# An antibody Fv against a DUF5666 domain

A loop leucine, approached by tryptophan, histidine and leucine from the starting antibody's heavy chain, marks this site on a DUF5666 domain-containing protein from Verrucomicrobiota. All structures and outcomes here are a prediction model's estimates, and none has been measured.

Target: MNLIYGEIVEVEVEDGMRFGNVTVSGAMKKVSLDLVQDVKKGDKVLLCDGVAIAKSNDSQITNFGNHVLGDSR

Starting antibody: VH: QVQLVQSGSELKKPGASVKVSCKASEYISKKSVINWVKQAPGQGFEWMGWIHIGIGVRTYAQGFTGRFVFSLDTSVSTAYLQISSLKAEDTATYYCANGRNLINHYWGQGTTVTVSS VL: DVVMTQTPPSLPVNPGEPASISCRSSQSLLDSYGETYLHWYLQKPGQSPQLLIYKVSNRFSGVPDRFSGSGSGTDFTLKISWVEAEDVGVYFCSQSYGSPITFGGGTKLEIK

Computed backbone of the complex, before any changes:
């Protein structure tokens, strides 16, 4: 399990569900945006296994705590 | 329709630990989360954070980053909240809730933890 | 944190009468894509909370059409067009636009 940053290139909204096309080290990935609010083109998001879990300056990341289960697994 | 059944209420002394369970009636979506929510006596609801079912990533709200641990046992469709080093201010009813898109679609009935000397 | 202010805290009504509950947020809950992250829940006596309305006005599965939601930006309303005895309980709004998720203080609906 890896935590990596990606940059939002495009946001798709369909039936209230949001998906992002993100660049990660030059590769494009389509990721779920269900867990992050108000994501726009150019935003950097923290990804875990193809899911955006926070924006780069989101207070949720700072409240992730010292539990390694979600970070290192 | 997901039904969440939580473990029974607990009376604890300060310094002890408690582990609250939240069992789903059926397999829940790997694209969803379990939220944990605290309601202290006479207070409103306070969001504690979530655990993602499919990838196991956890997010804790500020104030819940120390003594609180979310976990899953997918073999028995159960989420857990563990609180260690219990304090009097941990006296509350704790709810689990399941949903996507940060909407709490389905809730457990709540588990009351009472911490008293 | 987004503060949710809910009024009234207590709402006694006669059966068959309409009811209206107000919820205000300390900032807009509208995102850049036109979605507004305001939800309504009901906790009936002795029961788990249940979702009534999501994203302002969408009734969740199984919710009667006498429940409706409206509003925009920072001001939101839950309406019950006629109150029935099974509607008693505590109603609360919630926002999931900002982190952390926050809740209104609740409105206890009672039959007079």
């Amino acid at each position: 399990m890896n935590l990596i940053y990606g940059e939002i290139v495009e946001v798709e909204v369909e039936d209230g569900m949001r998906f992002g096309n993100v660049t990660v080290s030059g590769a494009m990935k389509k990721v779920s945006l269900d867990l992050v609010q108000d994501v726009k083109k150019g935003d950097k998001v923290l990804l875990c296994d193809g899911v955006a879990i926070a924006k780069s300056n989101d207070s949720q990341i700072t409240n992730f705590g010292n539990h390694v289960l979600g970070d290192s697994r | 329709q997901v039904q969440l059944v939580q473990s029974g209420s607990e009376l604890k002394k300060p310094g002890a630990s408690v582990k609250v369970s939240c069992k789903a009636s059926e397999y829940i979506s790997k694209k969803s989360v379990i939220n944990w929510v605290k309601q202290a006596p006479g207070q409103g609801f306070e969001w504690m954070g979530w655990i993602h079912i499919g990838i196991g990533v956890r997010t804790y709200a500020q104030g819940f980053t120390g003594r609180f641990v979310f976990s899953l046992d997918t073999s028995v469709s159960t989420a857990y909240l563990q609180i260690s080093s219990l304090k009097a201010e941990d006296t509350a009813t704790y709810y689990c809730a399941n949903g996507r898109n940060l909407i709490n679609h389905y809730w457990g009935q709540g588990t009351t933890v009472t911490v008293s000397s | 944190d987004v503060v949710m202010t809910q009024t009234p805290p207590s709402l006694p009504v006669n059966p068959g009468e309409p009811a209206s509950i107000s919820c205000r947020s300390s900032q807009s809950l509208l995102d850049s894509y036109g979605e507004t992250y305001l939800h309504w829940y009901l906790q009936k006596p002795g029961q788990s909370p249940q979702l009534l309305i999501y994203k302002v006005s969408n009734r969740f599965s199984g919710v009667p059409d006498r429940f409706s939601g409206s509003g925009s930006g920072t001001d939101f309303t839950l309406k019950i067009s006629w109150v029935e005895a099974e509607d008693v309980g505590v109603y609360f709004c919630s926002q999931s636009y900002g982190s952390p998720i926050t809740f209104g203080g609740g409105t206890k609906l009672e039959i007079k």

Heavy-chain residues carry the prefix H: and light-chain residues L:, while unprefixed residues belong to the target. Numbering runs sequentially along each chain and follows no antibody scheme. Each design is compared with the parent, the best design up to that point.

## The heavy-chain loops

What does T to L at position H:59, in CDR-H2, do?

Result: The design ranks higher and becomes the parent. Threonine lies against Q60, whereas leucine meets the ring of F64. A larger, nonpolar side chain plausibly suits that aromatic surface.

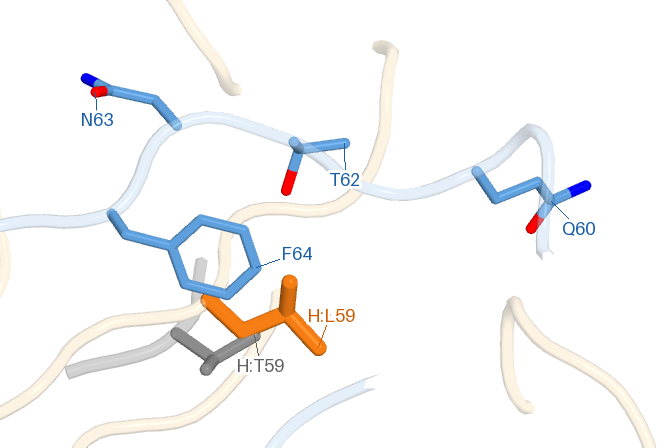
T to L at H:59 near Q60, T62, N63 and F64, with the old side chain gray, the new one orange and the target blue. Each close-up shows one of several predicted models, with close polar atoms joined by dashes; the text counts only contacts that most of the models share.

How does L to H at position H:102, in CDR-H3, fare?

Result: It ranks about the same, and the parent stays. Histidine keeps leucine's contact with L35 and adds a hydrogen bond to its backbone, while H:H52 replaces H:V33 against L35. The new bond may only repay the cost of taking a polar group out of water.

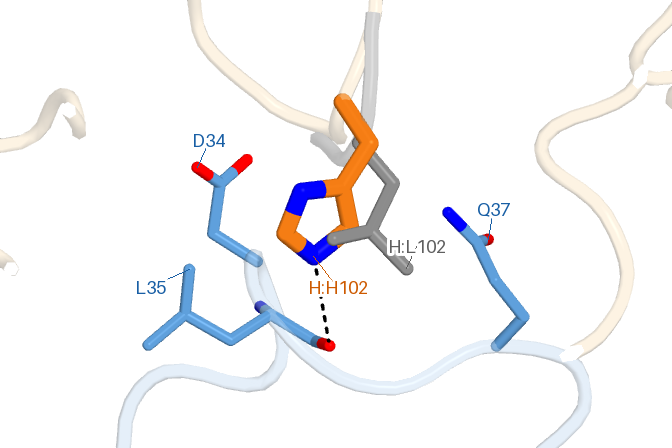
L to H at H:102, with D34, L35 and Q37.

## CDR-L1 and the heavy-chain contacts

What comes of E to Y at position L:35, in CDR-L1?

Result: Predicted affinity is essentially unchanged, so the substitution is dropped. Glutamate has no steady partner, while tyrosine rests on V13 and R18, and L:Y33 gains contact with V39. Covering more surface does not by itself lift a design.

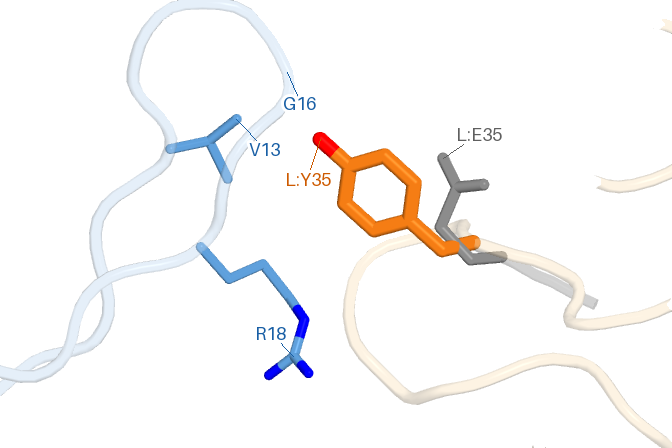
E to Y at L:35, with V13, G16 and R18.

What about G to D at position H:54, L to K at position H:59 and Y to F at position L:33 together?

Result: The design ranks level with the parent, which is retained. Neither residue at H:54 engages the target. Lysine preserves the F64 contact, perhaps through its hydrocarbon stem, and hydrogen-bonds to Q60. Lacking a hydroxyl, phenylalanine loses tyrosine's bond to the V39 backbone but touches V39 and K40 as well as V11. Gains and losses may cancel.

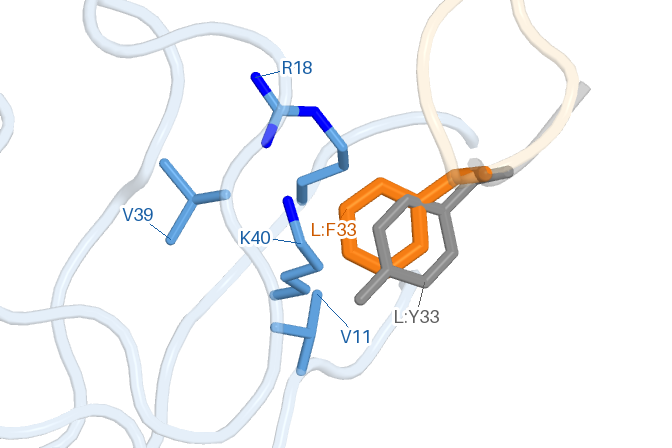
Y to F at L:33, with V11, R18, V39 and K40.

What happens with R to Y at position H:100, in CDR-H3?

Result: The ranking hardly moves, and arginine stays. Both side chains lie against M17, but only arginine forms a salt bridge with D34. That bridge seems dispensable here, at least when a bulky residue still covers the methionine.

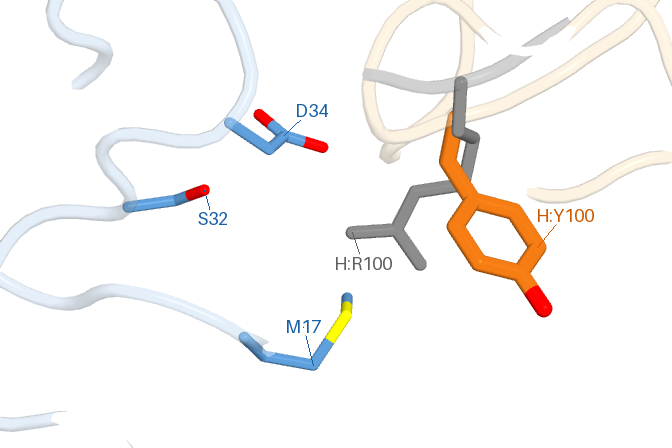
R to Y at H:100, with M17, S32 and D34.

## CDR-H2 and the light-chain loops

Does L to I at position H:59 make a difference?

Result: The two designs rank alike, and leucine remains. Isoleucine reaches F64 too, suggesting that nonpolar bulk matters more than where the side chain branches.

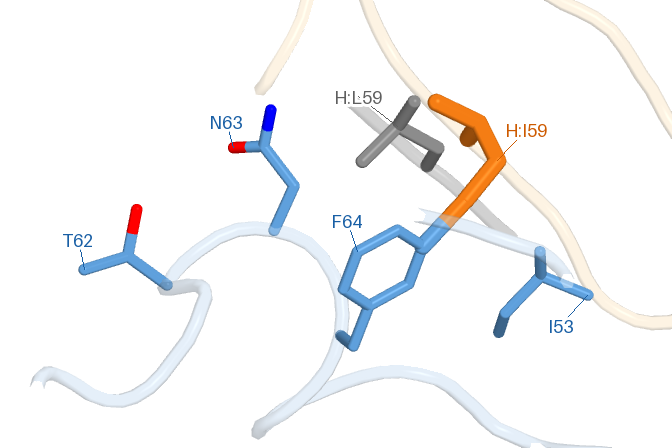
L to I at H:59, with I53, T62, N63 and F64.

What is the effect of G to P at position H:54?

Result: This substitution is predicted to diminish binding and is discarded. Neither residue has a steady target contact, and the added contacts of H:H52 with L35 and H:L59 with Q60 do not explain the drop. Proline's ring may restrict the backbone in a way that glycine and aspartate do not.

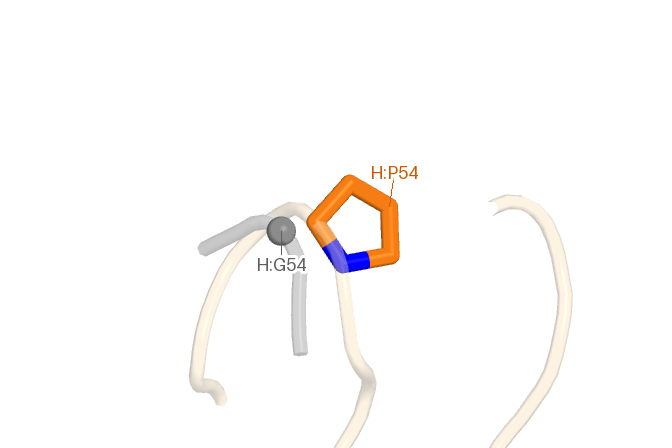
G to P at H:54, with no target residue close enough to draw.

How do Y to T at position L:37, S to Y at position L:99 and P to L at position L:100 fare together?

Result: The design ranks lower, leaving the parent in place. In CDR-L1, the short threonine loses tyrosine's hydrogen bonds to R18 and Q37. In CDR-L3, the new tyrosine trades a backbone hydrogen bond to Q60 for contact with V36, K55, I61 and F64, while leucine only grazes H67.

The antibody shifts, and L:Y33 loses its bond to V39, although L:E35 gains a salt bridge with R18. The lost hydrogen bonds may outweigh the new contacts, but no single substitution can be blamed.

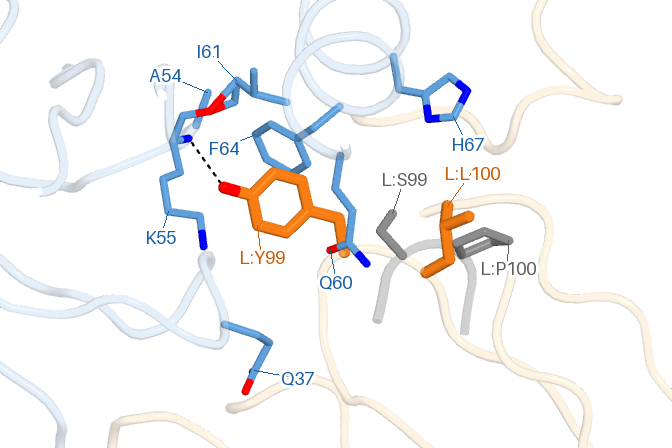
S to Y at L:99 and P to L at L:100, with the old binder laid onto the new pose near Q37, K55, Q60, I61, F64 and H67.

What follows from R to H at position H:58?

Result: Predicted binding holds steady, and the substitution is not kept. Arginine hydrogen-bonds to H67, whereas the shorter histidine merely brushes F64. That bond apparently contributes little.

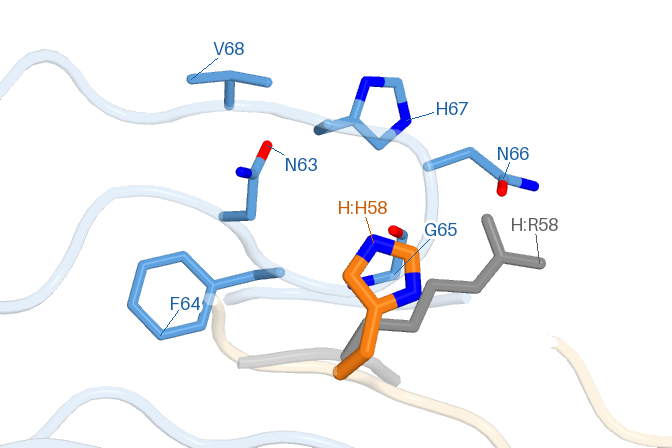
R to H at H:58, beside the target loop from N63 to V68.

## Around L35 and V39

What happens with W to P at position H:50, L to H at position H:102 and Y to W at position L:33 together?

Result: The design is expected to be a stronger binder, and all three substitutions pass into the new parent. Proline keeps tryptophan's contact with L35 but gives up I53. The antibody resettles, bringing H:H52, H:V57 and H:L59 against L35. H:H102 now hydrogen-bonds to the backbones of L33 and V36 and nestles against D34, L35 and Q37.

L:W33 retains tyrosine's V11 contact and V39 backbone bond, and its broader ring also meets E10, R18, K40 and K41. Histidine alone made no difference earlier, so the gain presumably needs one or both companions, whose shares cannot be separated.

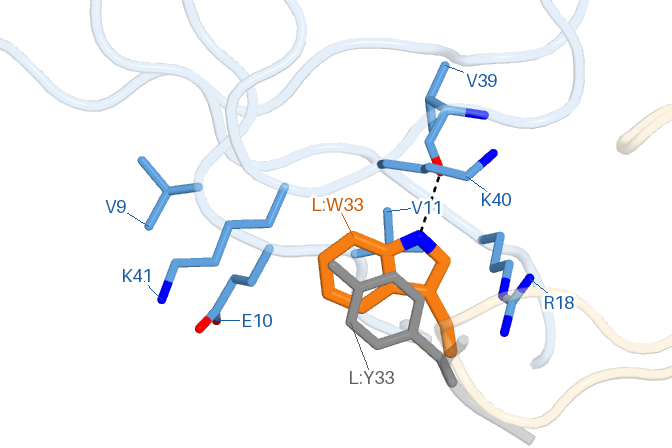
Y to W at L:33, with the old binder laid onto the new pose near V9, E10, V11, R18, V39, K40 and K41.

And I to Y at position H:55, R to I at position H:58 and R to G at position H:100?

Result: This combination ranks worse and is set aside. Tyrosine keeps V51 but exchanges C48 for G50, and isoleucine settles against G70. Glycine, with no side chain, forfeits the D34 salt bridge and most of the M17 contact.

The binding position moves. H:K31 gains salt bridges with E14 and D15, but H:H52 leaves L35, H:V57 leaves I53 and H:N101 leaves M17. Since tyrosine at H:100 managed without the D34 bridge, lost nonpolar contact is a likelier cause, though the substitutions are not isolated.

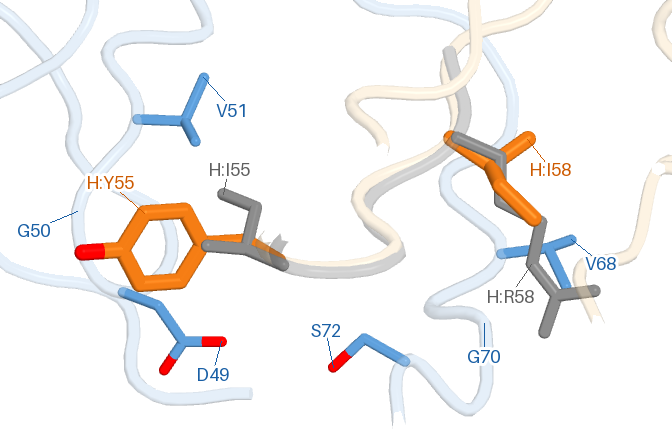
I to Y at H:55 and R to I at H:58, with the old binder laid onto the new pose near D49, G50, V51, V68, G70 and S72.

## The loop from D34 to D38

What does S to I at position L:99 bring?

Result: Predicted affinity is lower, so serine stays. Isoleucine presses against Q37, which serine only skims. However, the L:G98 backbone bond to Q37 disappears, along with the H:N101 bond to D34 and the H:H102 contact with L35. L:D31 also comes near the like-charged D38. The extra bulk seems to disturb its neighbours' fit.

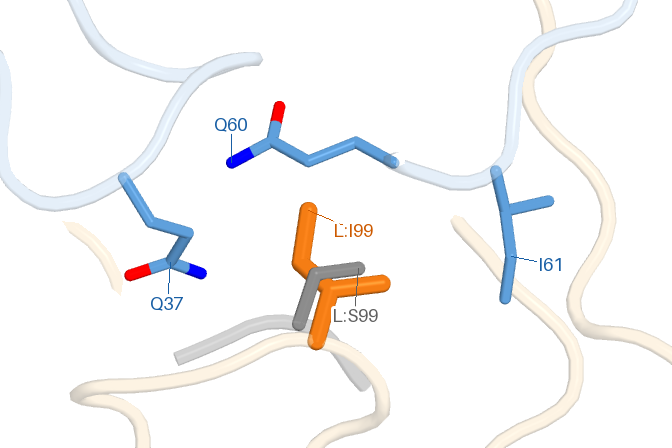
S to I at L:99, with Q37, Q60 and I61.

How does H to L at position H:52, in CDR-H2, turn out?

Result: The design ranks far lower and is not carried forward. Histidine touches both L35 and V51, while leucine keeps only V51. H:V57 loses I53, H:N101 loses its bond to D34, and L:D31 again approaches D38. The flat ring may fit this space in a way that a branched side chain cannot, even between hydrophobic partners.

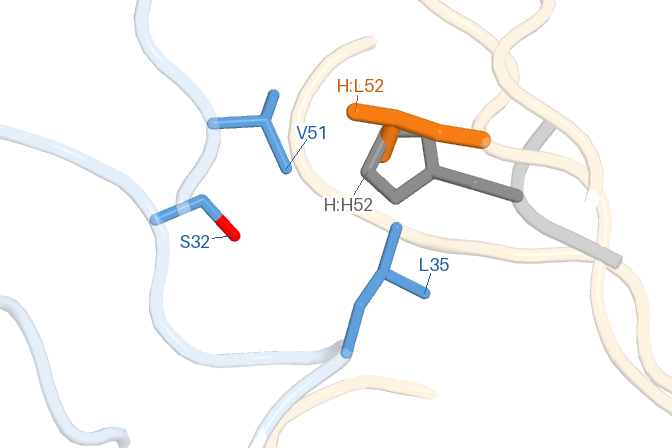
H to L at H:52, with S32, L35 and V51.

Does G to N at position L:34, in CDR-L1, matter?

Result: The ranking is much the same, and glycine is retained. Neither residue makes steady contact with the target, which fits the lack of effect.

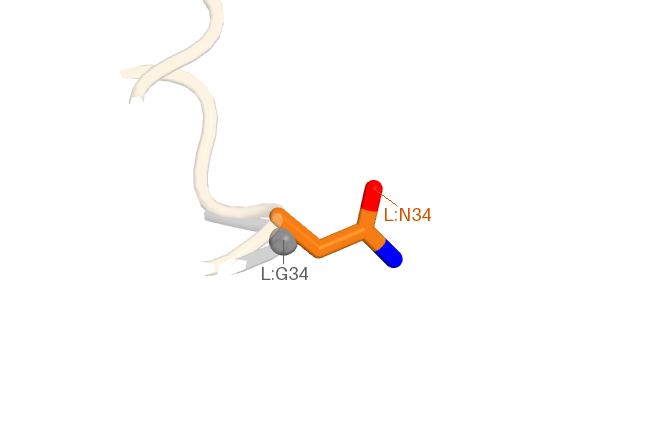
G to N at L:34, with no target residue near enough to draw.

What does Y to H at position L:97, in CDR-L3, do?

Result: The substitution is predicted to boost binding and is kept. Both rings lie against D38 and hydrogen-bond to it, so the direct contacts do not explain the gain. Nearby, L:S99 acquires a hydrogen bond to Q37, hinting that the smaller ring lets the loop settle more favorably.

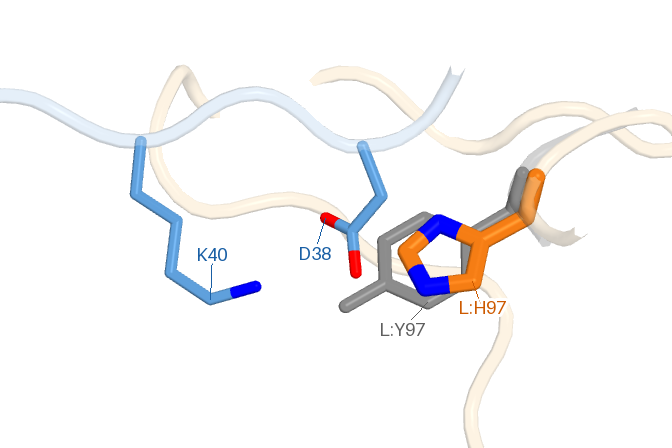
Y to H at L:97, with D38 and K40.

## What the target wants

This last design is the best overall, ranking far above the start with a confidently predicted interface. It carries H:P50, H:L59, H:H102, L:W33 and L:H97.

Final antibody: VH: QVQLVQSGSELKKPGASVKVSCKASEYISKKSVINWVKQAPGQGFEWMGPIHIGIGVRLYAQGFTGRFVFSLDTSVSTAYLQISSLKAEDTATYYCANGRNHINHYWGQGTTVTVSS VL: DVVMTQTPPSLPVNPGEPASISCRSSQSLLDSWGETYLHWYLQKPGQSPQLLIYKVSNRFSGVPDRFSGSGSGTDFTLKISWVEAEDVGVYFCSQSHGSPITFGGGTKLEIK

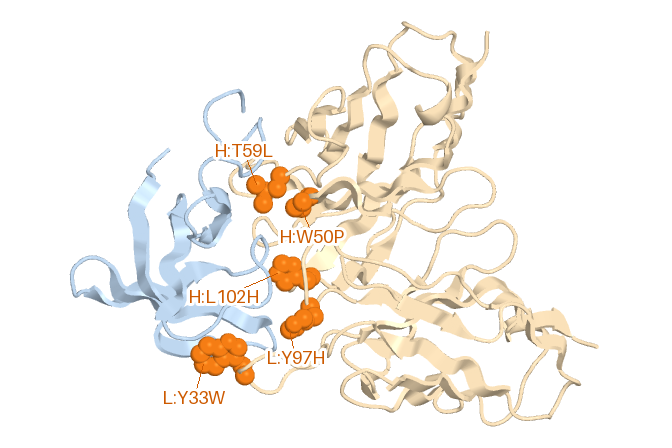
The final complex, with the target pale blue, the binder pale orange and the side chains that differ from the start as orange spheres.

The predictions favor enclosing L35 and the neighbouring V51, I53 and F64, with histidine at H:52, nonpolar residues at H:55 and H:57, and leucine or isoleucine at H:59. They favor H:P50, H:H102 and L:W33 as a set, in which histidine bonds to the backbone around L35 and tryptophan spans V11 to K41 while bonding to V39.

The polar stretch suits hydrogen-bonding partners: H:N101 for D34, histidine at L:97 for D38, and a small serine at L:99 for Q37. In the best model, L:Y37 bonds to R18 and a bulky residue at H:100 covers M17.

The predictions argue against leucine at H:52, proline at H:54 and bulk at L:99. Added surface contact or new salt bridges seem poor compensation for disturbing the fit along D34 to D38.